The target is a two-component system response regulator from Marinobacter.

Target sequence: MDNIQATTPLVLIAEDDPDDRMLIREAFEERCPNCRLRFVQDGEELMAFIGESLSDAQNLSPSVLPDMVLLDLNMPLKDGRESLIELRNIALFEQVPTVVMTTSESDEDKQFCLANGADDYLVKPSSYTKLLDAVESLQPYFLKNTGNH

Starting minibinder: MSRRRRRRRRRRRRRRRRRRRRRRWLLRLQRRVRKELRPALRYRGLSERRIERILDEVEERLASLFRSNEIRNEYDFERFLERVLEEVERLQ

The predicted pose of the binder on its target:
Amino acid sequence: MDNIQATTPLVLIAEDDPDDRMLIREAFEERCPNCRLRFVQDGEELMAFIGESLSDAQNLSPSVLPDMVLLDLNMPLKDGRESLIELRNIALFEQVPTVVMTTSESDEDKQFCLANGADDYLVKPSSYTKLLDAVESLQPYFLKNTGNH
Amino acid sequence: MSRRRRRRRRRRRRRRRRRRRRRRWLLRLQRRVRKELRPALRYRGLSERRIERILDEVEERLASLFRSNEIRNEYDFERFLERVLEEVERLQ
Repeated sequence: MDNIQATTPLVLIAEDDPDDRMLIREAFEERCPNCRLRFVQDGEELMAFIGESLSDAQNLSPSVLPDMVLLDLNMPLKDGRESLIELRNIALFEQVPTVVMTTSESDEDKQFCLANGADDYLVKPSSYTKLLDAVESLQPYFLKNTGNH
Repeated sequence: MSRRRRRRRRRRRRRRRRRRRRRRWLLRLQRRVRKELRPALRYRGLSERRIERILDEVEERLASLFRSNEIRNEYDFERFLERVLEEVERLQ
């Protein structure tokens, strides 16, 4: 196994609930074991991560840019809808797939997110097996960004 | 905003939080079932495809009992898990 570490995908996950973070981490470890996960717990932490990426890019420093963002709408302080809009207005993140995964089955929320630049909208699954399947289905989003180049 | 409208918003928020907590609880129980059963099924020599099918069925059984309020606490879950493990021991 050659030097794969340099191309390991990074998935940035915005999720405030520690149980959902643990469930998501376990699902990724089972179905997508060769990716790194970075968790932020609210919209303010998300924006702080983004600010660090922007600062690194401006200073020509190595940037920790995720290969995908997985975003929950129901977060404290700065909610996911506000975060989505802000994220999509940042040029550095234009090519970073952003998938919303949330408990809301509302067509209004779905249409809002898709209209505001979300690449996909997933309802948080109602079973653990479906969570495993959902996580596996996300691979095209973050593997495309790592491409073998 | 009226006091009545404020109370309705609070009740809706509480119901949403309760549903989210129950969903997470069910998923945690299903994860525990999967972690307990998979080694037992592998020890019995079952194919991975058959194992996944059995795990799906057991997770759905748990979900059904959960929705019908038959799994209300850790004791109810432990009884469910015990029954399923006994079924696994009887597999051919």

Every structure here is computed, and every binding outcome is inferred from those models rather than measured.

## Round 1: M1P/R31Y/V33A/R61E

Binder R31, on helix 1, lies against target M22, E26 and Y128 and forms a salt bridge with E26. The other swapped residues make no steady target contact. Would you keep this variant or drop it?

Prediction: Keep it; modelled binding improves, and it becomes the parent. Y31 has the same neighbours and hydrogen-bonds to E26. A ring may suit this partly nonpolar patch, but the swaps share the credit.

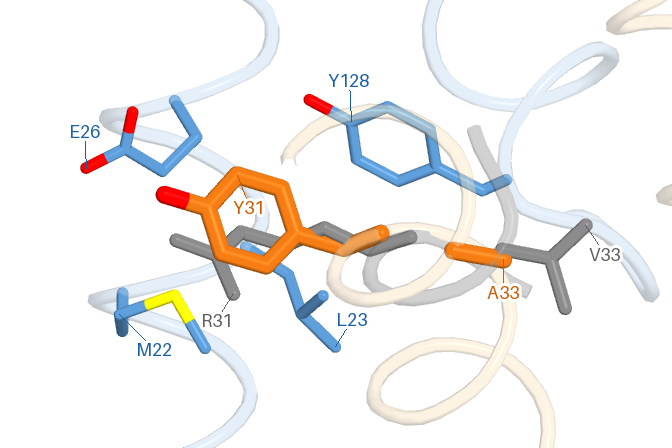
R31Y and V33A with target M22, L23, E26 and Y128; close-ups show old side chains in gray, new ones in orange and target residues in blue. In every panel, a dashed line is a polar contact in that particular model; some don't hold up in repeat predictions, and the text doesn't count them.

## Round 2: E59Q

Binder E59, on helix 2, rests on target T129 and hydrogen-bonds to its side chain and backbone. Does E59Q enhance predicted binding?

Prediction: No, it reduces it. Q59 keeps only the side-chain bond, suggesting that a carboxylate is the better acceptor here.

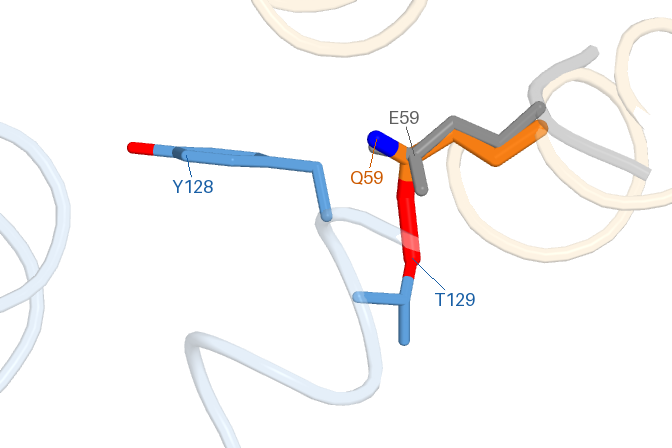
E59Q with target Y128 and T129.

## Round 3: Y31L

Binder Y31 contacts target M22 and Y128 and hydrogen-bonds to E26. Before we order Y31L, is it expected to hurt binding?

Prediction: No, it actually helps, and it is carried forward. L31 loses the hydrogen bond but keeps the packing, while binder K35 forms a salt bridge with E26. Leucine probably fits the patch better and leaves the acid available to lysine.

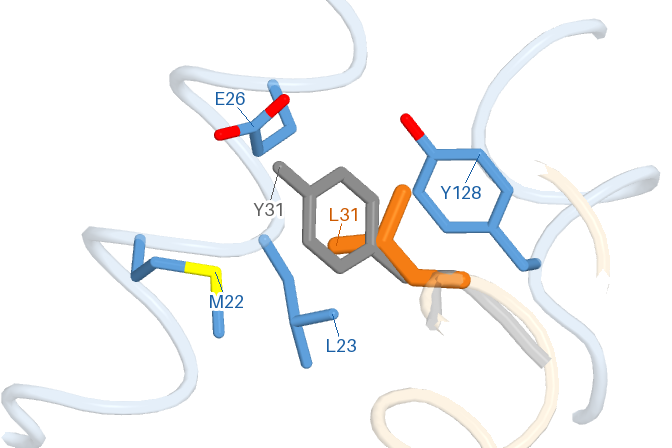
Y31L with target M22, L23, E26 and Y128.

## Round 4: Q30S/L31I

Binder Q30 rests on target S127 and hydrogen-bonds to the Y128 backbone, while L31 covers M22, E26 and Y128. Is modelled binding preserved, improved or reduced?

Prediction: Greatly reduced, with no reliable placement of the binder. Serine may be too short to reach the backbone, or isoleucine's branch may fit poorly; the effects cannot be separated.

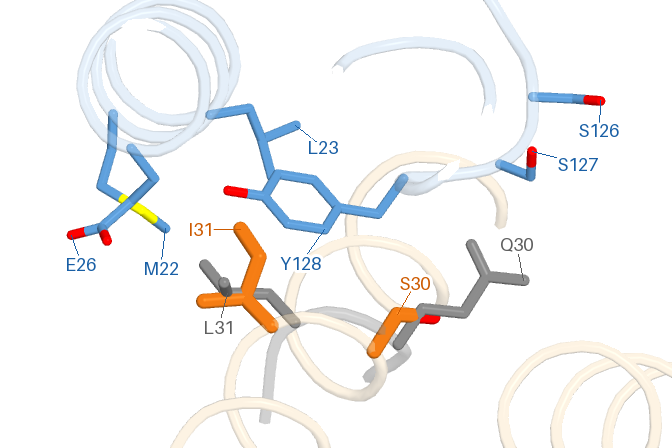
L31I and Q30S with target M22, E26, S127 and Y128.

## Round 5: R20K/R23E/R28K/L31I

Binder R20 touches target T103. Binder R23 pairs with target D20, lies along K124 and hydrogen-bonds to the P125 backbone. Binder R28 pairs with target D19 and contacts M22 and L23, beside L31's patch. Would these swaps make the computed complex more or less stable?

Prediction: Far less stable. K20 bridges to target D17 and D20, and K28 still pairs with D19, but E23 merely grazes S126 and I31 trades M22 for L23. Reversing a charge beside target D20 is a plausible culprit, though isoleucine may contribute.

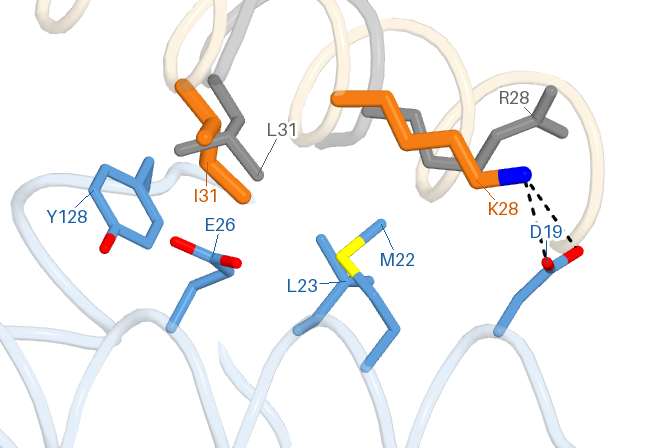
L31I and R28K with target D19, M22, L23, E26 and Y128.

## Round 6: R16W

Binder R16, on helix 1, has no lasting contact with the target. Can R16W be regarded as beneficial for predicted binding?

Prediction: No, it is detrimental. W16 reaches target N74, yet the design fares worse than the parent. The contacts do not explain why.

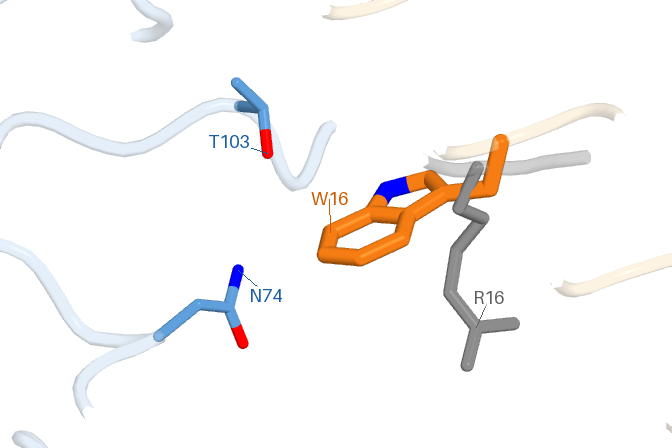
R16W with target N74 and T103.

## Round 7: L27R/Q30M/K35E/E52D

Binder L27 nestles against target L23, S126, S127 and Y128, and Q30 bonds to the Y128 backbone. Binder K35 pairs with target E26, while E52, on helix 2, sits near target E30. Keep these swaps or drop them?

Prediction: Drop them; modelled binding suffers badly, and no trustworthy complex emerges. Arginine brings charge to a packing site, methionine lacks glutamine's amide, and E35 would face another acid. Any of these could be responsible.

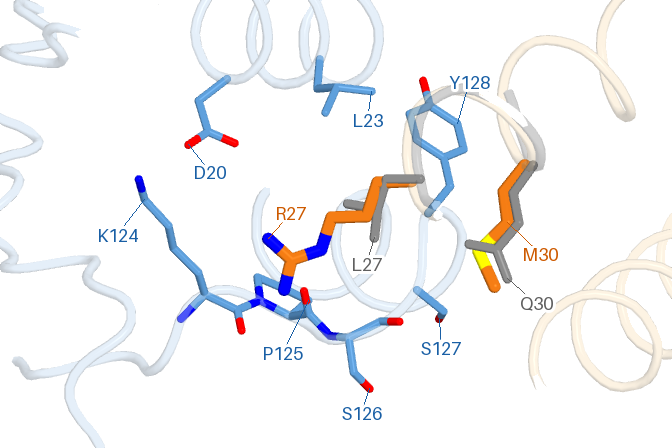
L27R and Q30M, laid onto the earlier design's pose, with target L23, S126, S127 and Y128.

## Round 8: L26F/L31M/R34L/K35I

Binder L26 only brushes target S126, and L31 covers the M22 patch. Binder R34 pairs with target E30, leans on Y128 and hydrogen-bonds to T129; binder K35 pairs with E26. Does this variant enhance expected binding?

Prediction: No, it reduces it sharply, leaving the binder's position uncertain. Nonpolar residues at 34 and 35 cannot form salt bridges with the target's acids, a likely cost, though no swap is tested alone.

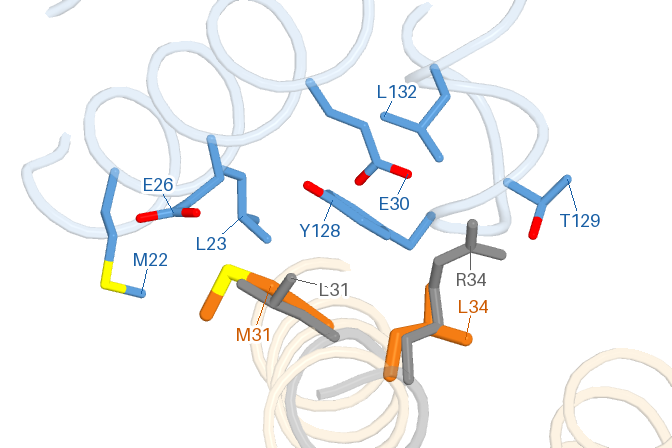
L31M and R34L with target M22, E26, E30, Y128 and T129.

## Round 9: R24Y

Binder R24 lies among target D17, D19 and D20, forming salt bridges with D17 and D20. Before R24Y goes on the order sheet, does it hurt predicted binding?

Prediction: Yes, severely; the model finds no convincing way to seat the binder. This lone swap suggests that the aspartate cluster needs a positive partner, which tyrosine cannot supply.

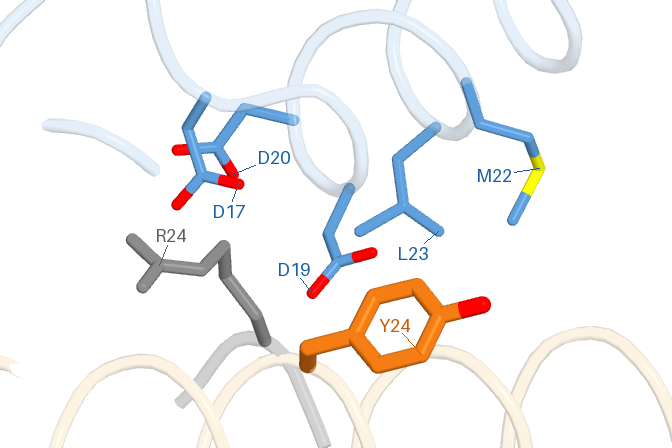
R24Y with target D17, D19 and D20.

## Round 10: R28H/K35D/R38K/E52Q

Binder R28, K35 and R38 pair with target D19, E26 and E30, respectively, and binder E52 also lies near E30. Do these swaps preserve, improve or reduce computed binding?

Prediction: They reduce it greatly. K38 keeps its salt bridge and Q52 skims target T129, but H28 packs without its bridge and D35 loses steady contact. The lost charge pairs probably matter together.

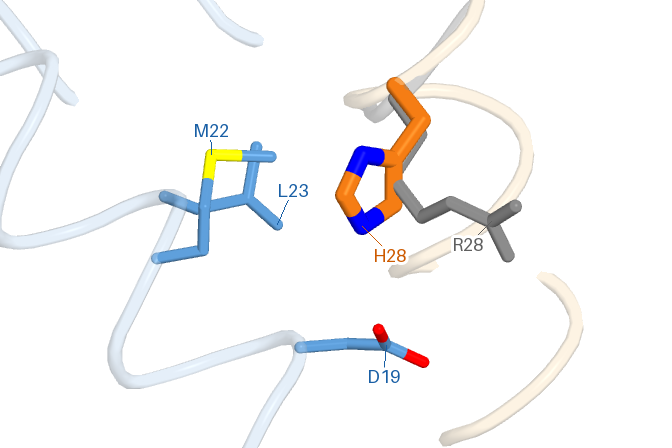
R28H with target D19, M22 and L23.

## Round 11: L31F

Binder L31 sits against target M22, E26 and Y128. With L31F, would the modelled complex be more or less stable?

Prediction: Less stable. F31 still touches E26 and Y128 but loses M22, and binder K35 no longer bridges to E26. As with tyrosine, a ring seems to suit this space less well than leucine.

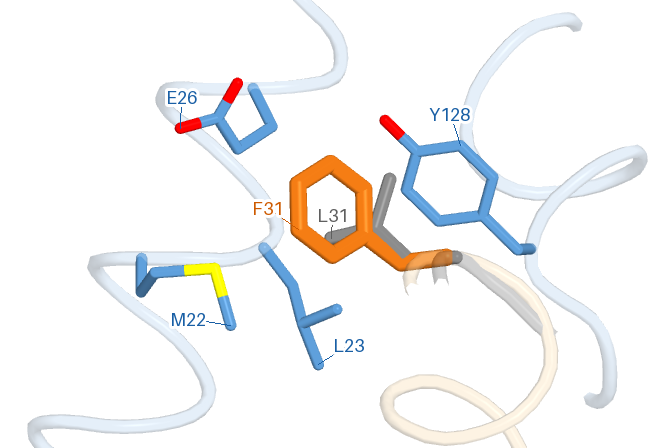
L31F with target M22, L23, E26 and Y128.

## Round 12: R20Q/D56I

Binder R20 rests on target T103, and binder D56, on helix 2, hydrogen-bonds to T129. Is this pair of swaps beneficial for predicted binding?

Prediction: Yes, and the variant becomes the parent. Q20 keeps the T103 contact and I56 packs against T129. Binder E52 gains a salt bridge with target R31, while binder R23 loses its bond to P125. Isoleucine may suit threonine's methyl group, but neither swap can claim the gain alone.

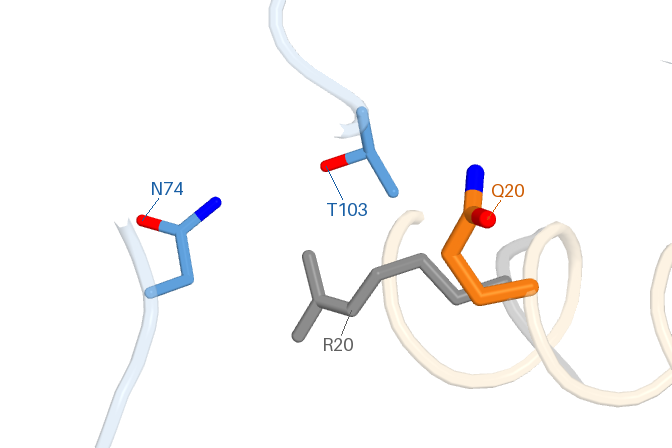
R20Q with target N74 and T103.

## Round 13: R28K

In this parent, binder R28 contacts target M22 and pairs with D19. Would you keep R28K or drop it?

Prediction: Either way; expected binding hardly shifts, so the parent stays. K28 retains those contacts and adds target L23. Either long, positive side chain appears to serve, so this swap alone is unlikely to explain round 5.

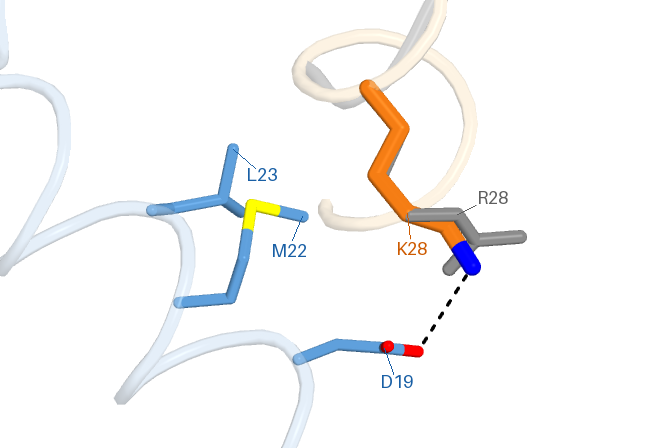
R28K with target D19, M22 and L23.

## Round 14: Q20D/R38E

Binder Q20 touches target T103, and binder R38 pairs with target E30. Does this variant enhance modelled binding?

Prediction: No, it is essentially unaltered, and the parent stands. Binder D20 now sits near target D20, and binder E38 near target E30. That these like charges are tolerated suggests both positions are peripheral, perhaps screened by solvent.

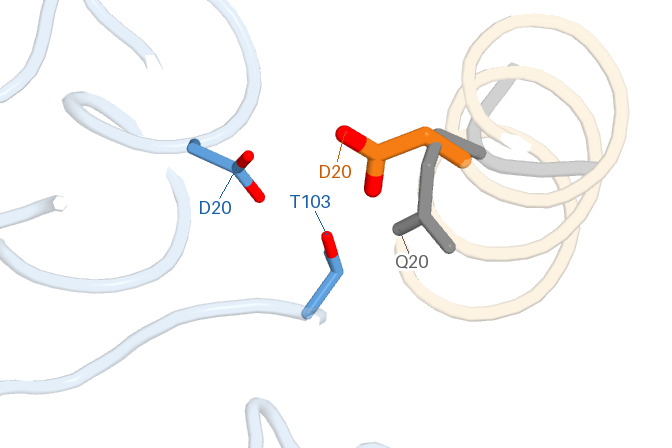
Q20D with target D20 and T103.

## Round 15: Y75R

Binder Y75, on helix 3, makes no steady target contact. Before ordering Y75R, should we expect it to hurt binding?

Prediction: No, it is about neutral, and the parent is unchanged. R75 also stays clear of the target, which probably explains the indifference.

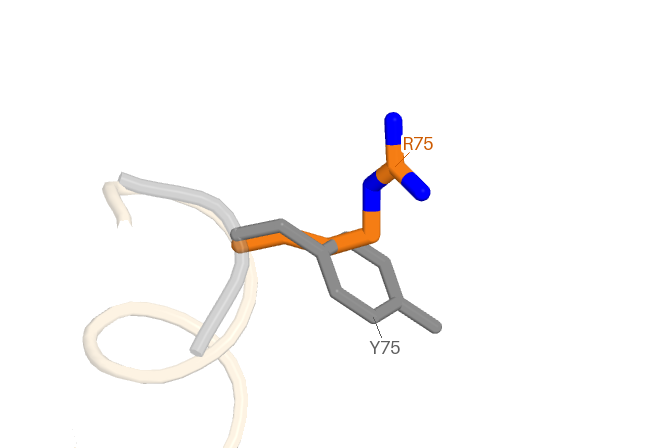
Y75R, with no target residue close enough to be drawn.

## Round 16: L27N

Binder L27 packs against target L23, S126, S127 and Y128. Is computed binding preserved, improved or reduced following L27N?

Prediction: Reduced. N27 still touches L23 and S127 and gains a hydrogen bond to the Y128 backbone, but stops packing on S126 and Y128. The bond apparently cannot repay the lost nonpolar contact.

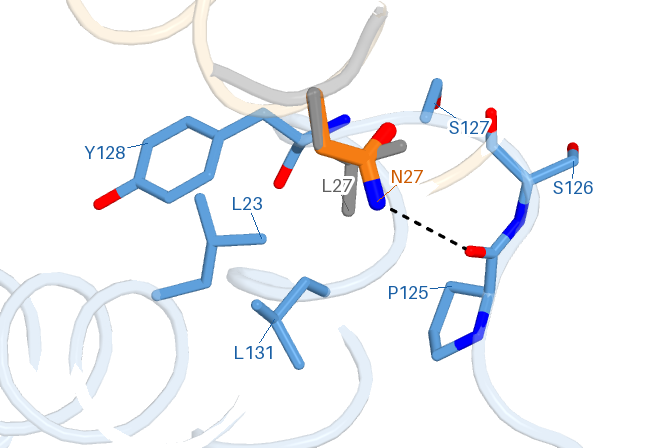
L27N with target L23, S126, S127 and Y128.

## What this target wants

The best design comes from round 12 and carries M1P/R20Q/R31L/V33A/D56I/R61E. It is predicted to bind far better than the start, with a confidently modelled interface.

Final sequence: PSRRRRRRRRRRRRRRRRRQRRRRWLLRLQLRARKELRPALRYRGLSERRIERILIEVEEELASLFRSNEIRNEYDFERFLERVLEEVERLQ

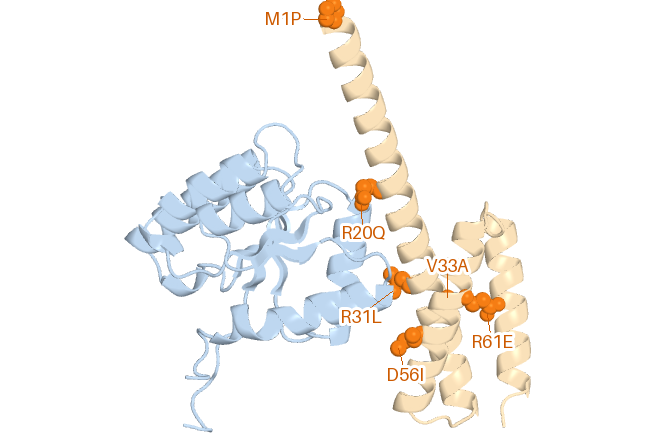
The final complex, with the target pale blue, the binder pale orange and side chains that differ from the start as orange spheres.

The predictions favor a helix with a nonpolar centre flanked by positive charge. Leucines at binder positions 27 and 31 cover the surface around target M22, L23 and Y128. Binder R24 meets target D17 and D20, while arginine or lysine at binder position 28 pairs with D19. Binder R23, Q30, R34 and K35 also look worth keeping, though they change only alongside other swaps.

On helix 2, the models favor binder E59 hydrogen-bonding to target T129, with I56 packing beside it as part of a successful pair of swaps. Binder positions 20, 38 and 75 appear tolerant.

The predictions argue against tyrosine at binder position 24, asparagine at 27, rings at 31, glutamine at 59 and tryptophan at 16, and against stripping several positive charges from the face that meets the target's acids.